Designing a nanobody against a DUF4258 protein

How does a binder cover a surface where oily side chains lie among charged ones? Burying a hydrocarbon is usually favorable, but burying a charge strips away water that something must replace. That is the problem posed by this largely helical site on a DUF4258 domain-containing protein from Candidatus Woesearchaeota.

The target sequence: MMNIRIIKITPATVLKVFDKHNVLQEEIEQALRNGRPRIRTAGAEQYVAIGKAKDRHLTIFFRYDASTKEAEITTAYPSSEKQIKAYKKR

The starting nanobody: EVQLQASGGGLVQAGGSLRLSCAASGRISSDDFMAWFRQAPGKEREFVTAILLSSGRASYTDSVKGRFTISRDNAKNTVYLEMNSLKPEDTAVYYCATLPVGSSSSLTNAADYFYWGQGTQVTVSS

Predicted complex (target, then binder):
């Protein structure tokens, strides 16, 4: 299981995920900290998580630095029904 | 330096409507959020809704979804809260506030908001 010490999100990403996807920064943090996230690789140092925030599941893309245990959020959006089904089959 | 003036509160019967206004003076960035919070007697100030000024996209707390609508008029530096189907539970002092986007900002956390208006009282009688 990945150990995430710090979650980083830039102001540009905060605006993007809110404006384009109606996702709040605190939902991203909840999904990763307390949302029982399923995490898999999506490329070099790129990861995707599906985790539950208060009212819904989020699909969250981030870069992870294993030496500092920092996750930098690149985007997030509400999970599709197909993604939630895949998450629940685990 | 931003000054916010909230207005439009009043007494209304359950099921009624009110429209609140929050006029801003001073520097407002299109990358700012403007929000409404409310505080009932003996309770903590709670998030109601916020709008991103550049796009007009809004977020609402669950208890007001479908009943309240936030909007903005950037030419007037004003946001509005149209409150419909009002319930006694909506009785509170309503505050508007601004949040510049930055690292670690939380849209729903009152402590992260920089500028606050004076409150306007909304009272919903049963």

Numbering runs sequentially along each chain, without an antibody scheme, and every substitution is in the binder. All structures and binding effects here are computed estimates that no experiment has tested.

We begin with S59R in CDR2. The starting design has no reliable modeled pose, so we cannot say what S59 touches. Would the substitution tighten or loosen the grip on the target?

Result: tighten it, by prediction. R59 lies against the target's F18 and L24, hydrogen-bonds to the backbone of N22 and forms a salt bridge with E27. Arginine's hydrocarbon stem and charged tip plausibly suit this mixed surface, despite the like charge of target R56 nearby. This variant becomes the running best.

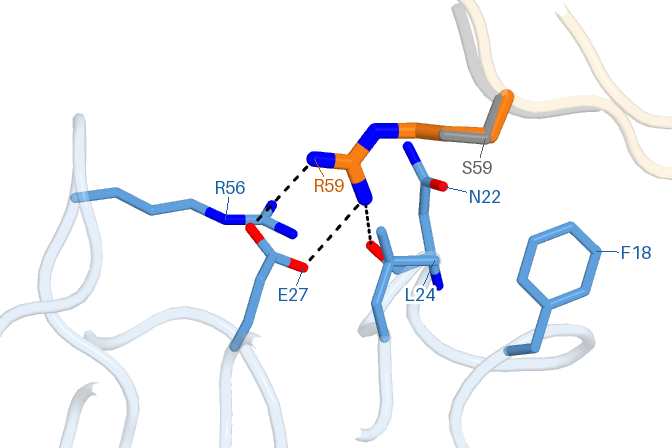
S59R beside target F18, N22, L24, E27 and R56, with the old side chain gray, the new one orange and target residues blue. Throughout, dashed lines are the polar contacts of just the one model drawn; only those that persist from model to model count as bonds in the text.

In CDR3, S106 hydrogen-bonds to target E26. Does S106R impair binding?

Result: no, predicted binding improves greatly. R106 rests on the target's Q25 and E26 and makes a salt bridge with E29, while binder F33 gains contact with target L15. The longer, positive side chain probably helps by reaching an acid that serine cannot. We carry S106R forward.

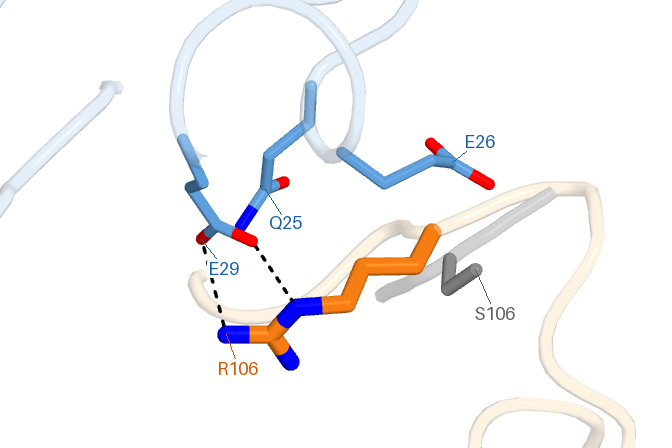
S106R with target Q25, E26 and E29.

Now consider the reversal R59S, which removes the arginine touching target F18, N22, L24 and E27. The claim is that this would impair recognition. True?

Result: true, modeled recognition suffers. S59 keeps only the contact with F18, which suggests that arginine's reach still matters with R106 in place. R59 stays.

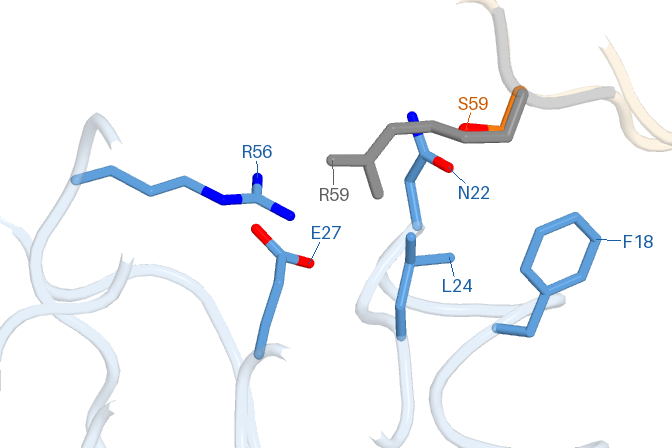
R59S with target F18, N22, L24, E27 and R56.

G102 in CDR3 only grazes the target's I9 and P11. Should the G102S variant bind worse than the running best?

Result: no, it is expected to bind about as well. S102 brushes target P11, V14 and Q25, and binder S103 gains a backbone hydrogen bond to Q25, with no evident net benefit. The substitution is set aside.

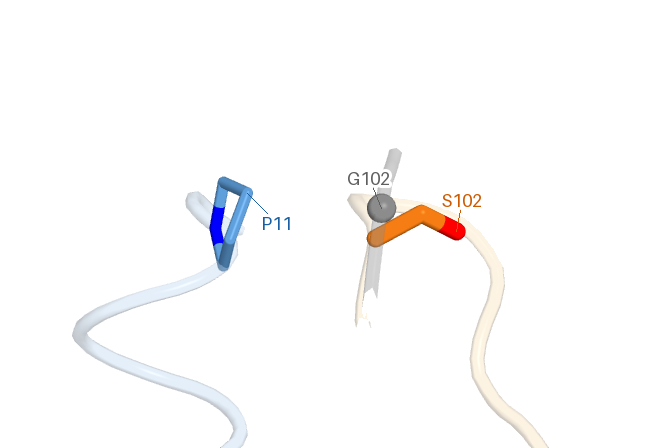
G102S near target P11.

Take G102S again, now with S105T and F114K, all in CDR3. G102 is at the fringe of the interface, S105 touches target V14 and bonds through its backbone to Q25, and F114 has no lasting target contact. Would this combination tighten or loosen the grip?

Result: the model says tighten. T105 keeps serine's contacts, S102 and S103 behave as in the previous variant, and K114 stays off the target. Threonine's branch might steady the loop, but the contacts do not explain the gain, and we cannot credit any one substitution. All three enter the running best.

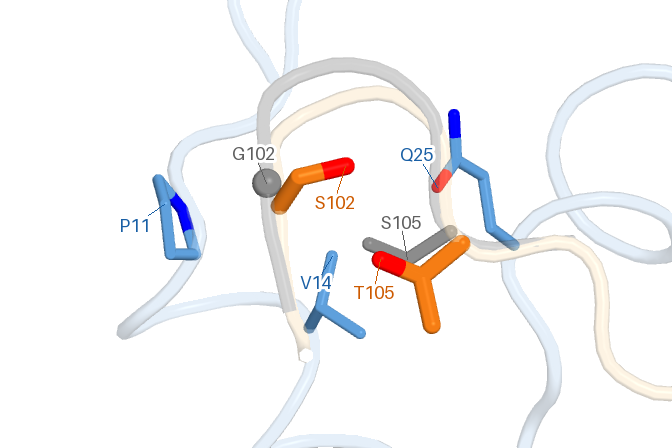
S105T and G102S with target P11, V14 and Q25.

Back in CDR2, S55 hydrogen-bonds to target D19. Does S55H impair binding?

Result: no, computed binding is essentially intact. H55 preserves the bond and also leans against D19. The added contact seems to buy nothing, and we keep serine.

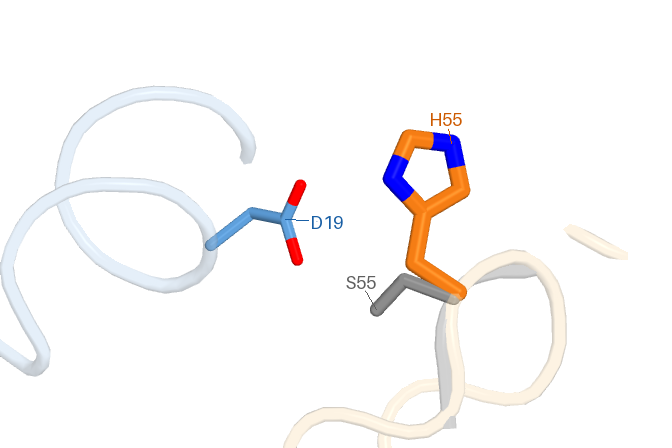
S55H with target D19.

L52, also in CDR2, lies against the target's L15, F18 and D19. Suppose we say that L52Q would impair recognition. Is that true?

Result: not true; predicted recognition holds steady. Q52 lets go of D19 but still covers L15 and F18, perhaps because its methylenes can stand in for leucine. The running best is unchanged.

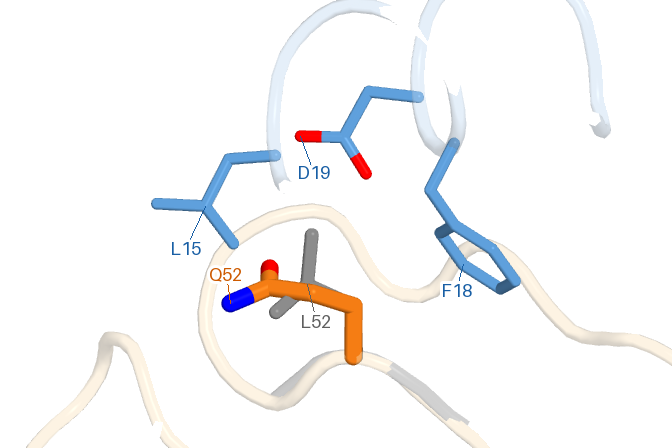
L52Q with target L15, F18 and D19.

Next come R59E, T105N and R106G together. The arginines pair with target E27 and E29 and cover neighboring residues, while T105 contacts V14 and Q25. Should this variant bind worse than the running best?

Result: yes, far worse in the prediction. No dependable pose emerges, so there are no new contacts to read. Putting an acid near E27 while deleting the partner of E29 is a plausible cause, though T105N may contribute. None is kept.

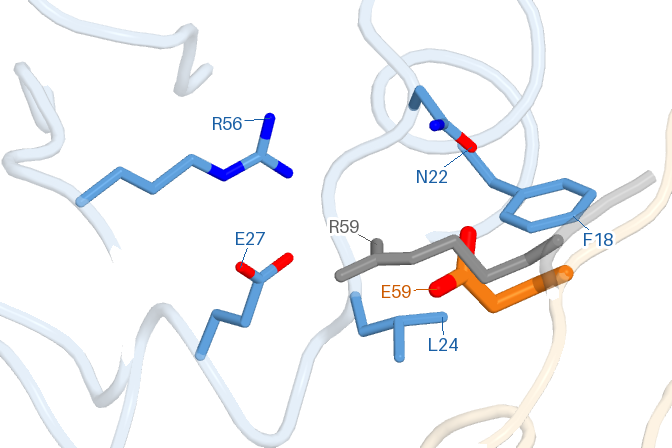
R59E with target F18, N22, L24, E27 and R56.

T108 in CDR3 hydrogen-bonds to target E26 through both backbone and side chain. Would T108V tighten or loosen the grip?

Result: a looser grip is predicted. V108 retains the backbone bond and touches E26, but the side-chain bond is gone, as is binder F33's contact with target L15. Valine has nearly threonine's shape, so the likely cost is offering a carboxylate a methyl group in place of a hydroxyl. T108 stays.

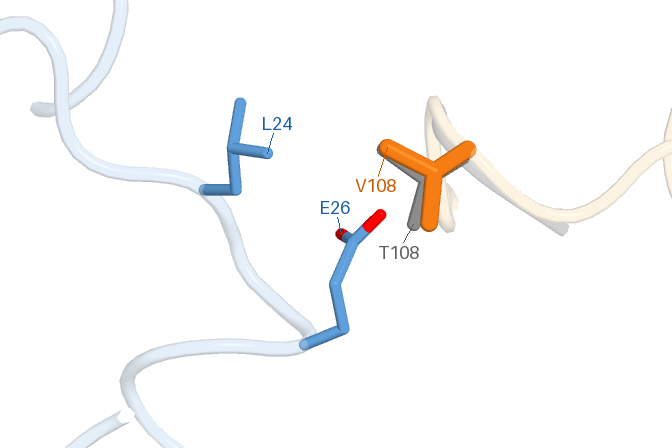
T108V with target L24 and E26.

In CDR1, D31 sits against target L15. Does D31M impair binding?

Result: no, modeled binding is about the same. M31 also touches L15, while binder F33 loses its contact there. An oilier side chain may simply trade one contact for another, and we retain D31.

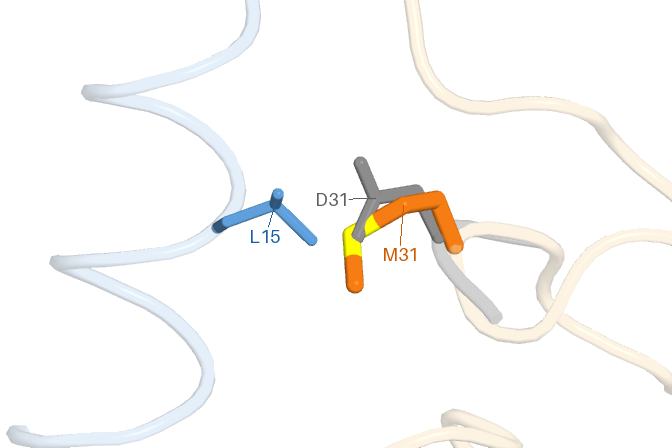
D31M with target L15.

Consider D31E, R106Q and L107F. D31 touches target L15, and R106 lies on Q25 and E26 while pairing with E29. L107, in CDR3, covers F18 and L24 and bonds through its backbone to E26. These substitutions would impair recognition: true or not?

Result: true, and the predicted loss is large. E31 still touches L15, and F107 adds packing against V14 and E26. Q106 stays on E26 but leaves Q25 and offers E29 only a neutral hydrogen bond. The missing charge is a reasonable suspect, though this variant cannot isolate it. We discard the set.

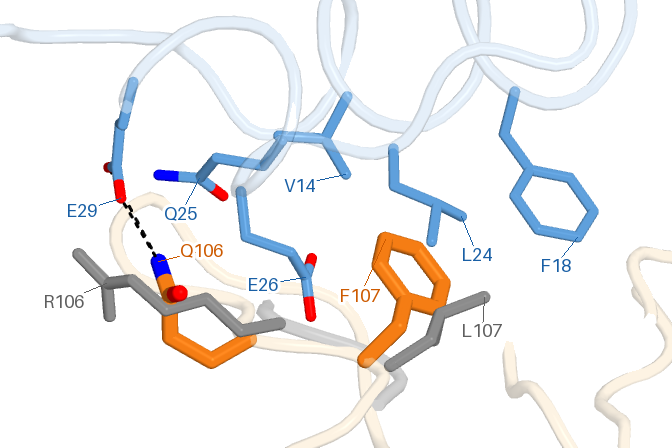
L107F and R106Q with target V14, F18, L24, Q25, E26 and E29.

What about D31F, F33Q and S103A? In CDR1, D31 touches target L15, and F33 covers L15 and F18; in CDR3, the backbone of S103 bonds to Q25. Should this variant bind worse than the running best?

Result: yes, it is expected to bind much worse. The model finds no trustworthy pose. Replacing an aromatic ring with an amide could undo the nonpolar packing, but the other substitutions may share the blame. The running best stands.

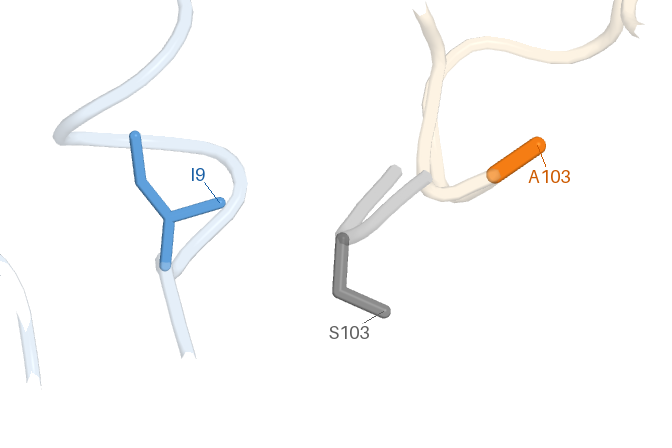
S103A near target I9, with the variant laid onto the earlier design's pose.

Return to S55 and its hydrogen bond with target D19. Would S55T tighten or loosen the grip?

Result: probably neither, according to the model. T55 keeps the bond and presses on D19, while binder L52 loses contact with that residue. Serine, histidine and threonine can all donate a hydrogen bond, which may be why they fare alike. S55 remains.

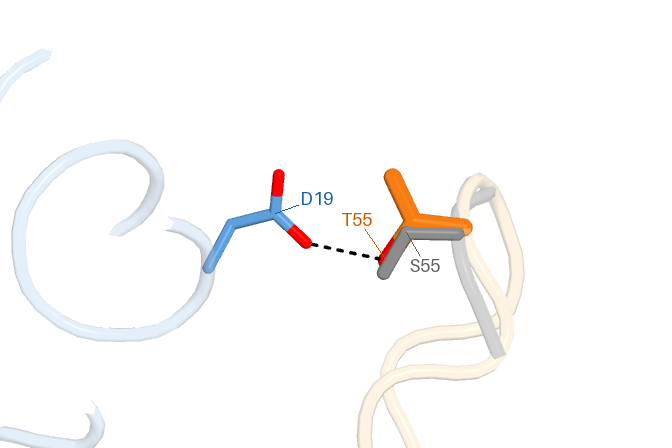
S55T with target D19.

Now combine L52N, R57L and L107F. L52 contacts target L15, F18 and D19, and L107 contacts F18, L24 and E26. R57, in CDR2, rests on F18 and D19 and hydrogen-bonds to the D19 backbone. Does the combination impair binding?

Result: yes, predicted binding is impaired. N52 touches F18 and bonds to D19 but leaves L15, as does binder D31. L57 keeps only its packing on D19, and F107 adds V14. Thinner coverage of L15 and F18, or the lost backbone bond, could be responsible. None of these is carried forward.

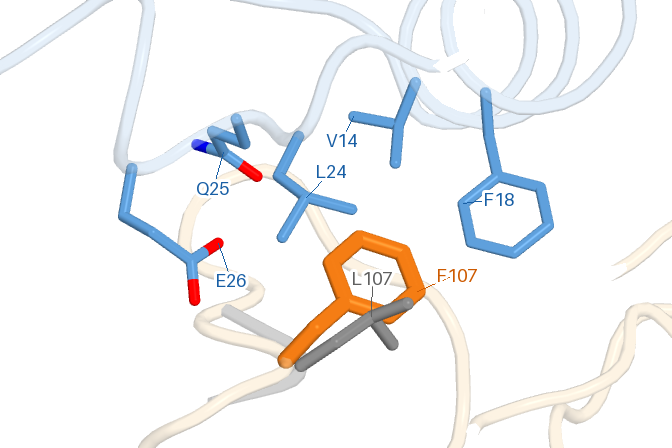
L107F with target V14, F18, L24, Q25 and E26.

T105 touches target V14 and bonds through its backbone to Q25. Here the claim is that T105N alone would impair recognition. True?

Result: true, computed recognition weakens. N105 keeps both contacts, but binder V101 loses its packing on V14, and binder S103 loses its bond to Q25. The effect may therefore run through the shape of the loop. We keep threonine.

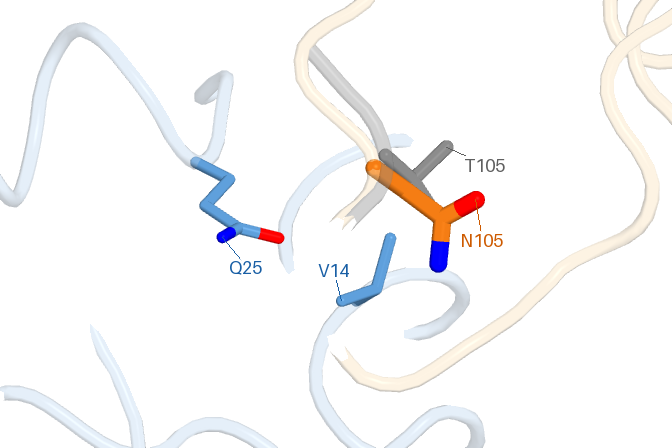
T105N with target V14 and Q25.

F33 covers the target's L15 and F18. Should the F33V variant bind worse than the running best?

Result: yes, it is predicted to bind worse. V33 makes no sustained contact with the target. Valine is hydrophobic too, but apparently too short to reach the patch, so F33 stays.

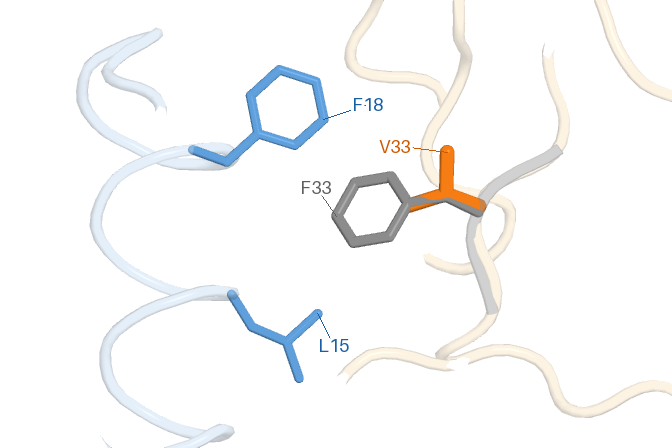
F33V with target L15 and F18.

Take R57S, R59Y and S102Y together. R57 contacts target F18 and D19, R59 spans F18, N22, L24 and E27, and S102 skims P11, V14 and Q25. Would they tighten or loosen the grip?

Result: loosen it, in the model. S57 touches F18 and hydrogen-bonds to D19, Y102 remains peripheral, and binder A58 gains a backbone bond to target N22. Y59 covers F18 and L24 but lacks arginine's bonds to N22 and E27. That loss may matter, though R57S and S102Y confound the comparison. The set is dropped.

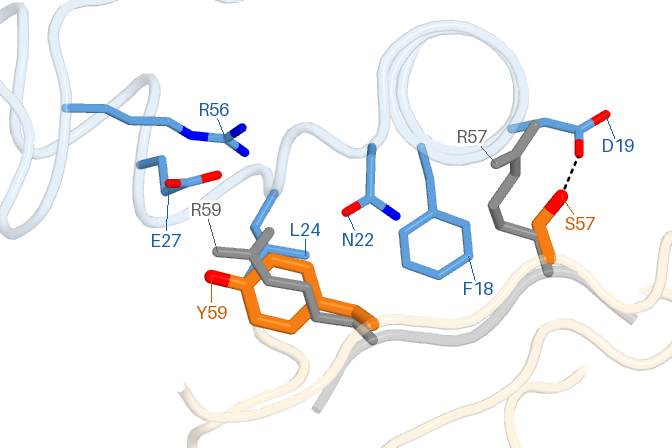
R59Y and R57S with target F18, D19, N22, L24, E27 and R56.

Consider R59Y with S103N and L107F. R59 bonds to target N22 and E27, both R59 and L107 cover F18 and L24, and the backbones of S103 and L107 bond to Q25 and E26 respectively. Does this combination impair binding?

Result: yes, predicted binding is severely impaired. Y59 and F107 still cover F18 and L24, but the polar bonds at all the substituted positions disappear. Binder D31, L52 and V101 also lose contact with target L15, D19 and P11 respectively. Binder T105 gains packing on P11 and a hydrogen bond to Q25, and R106 gains a salt bridge with E26, yet these evidently fail to compensate. The interface seems to shift broadly, and we do not adopt the variant.

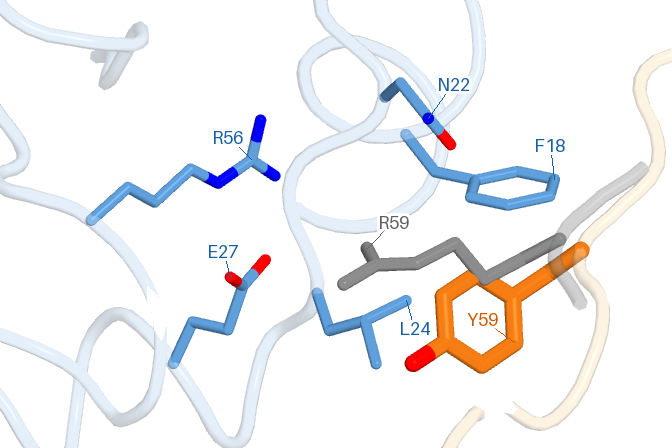
R59Y with target F18, N22, L24, E27 and R56.

The best design overall carries S59R, G102S, S105T, S106R and F114K. It has a confidently modeled interface and is predicted to bind far better than the start.

Its sequence: EVQLQASGGGLVQAGGSLRLSCAASGRISSDDFMAWFRQAPGKEREFVTAILLSSGRARYTDSVKGRFTISRDNAKNTVYLEMNSLKPEDTAVYYCATLPVSSSTRLTNAADYKYWGQGTQVTVSS

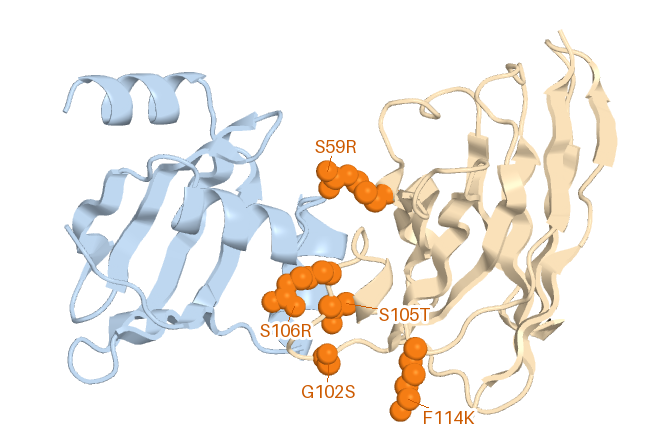
The final complex, with the target pale blue, the binder pale orange and side chains that differ from the start as orange spheres.

So what does this target want? The predictions favor arginine at binder positions 59 and 106, where a long stem can lie on the surface and a positive tip can meet target E27 or E29. They favor a large nonpolar side chain such as F33 over target L15 and F18, with binder L52, R57, V101 and L107 extending the coverage. They also favor a hydroxyl at binder 108 for target E26, and threonine over asparagine at 105, in a CDR3 whose backbone bonds to target Q25 and E26.

Binder positions 31, 52, 55 and 102 tolerate the single substitutions tried, though every residue tested at 55 can still bond to target D19. The predictions argue against giving up either added arginine, shrinking F33 or removing the hydroxyl of T108. L107F appears only in weaker combinations, so it merits caution, although its own effect is unknown.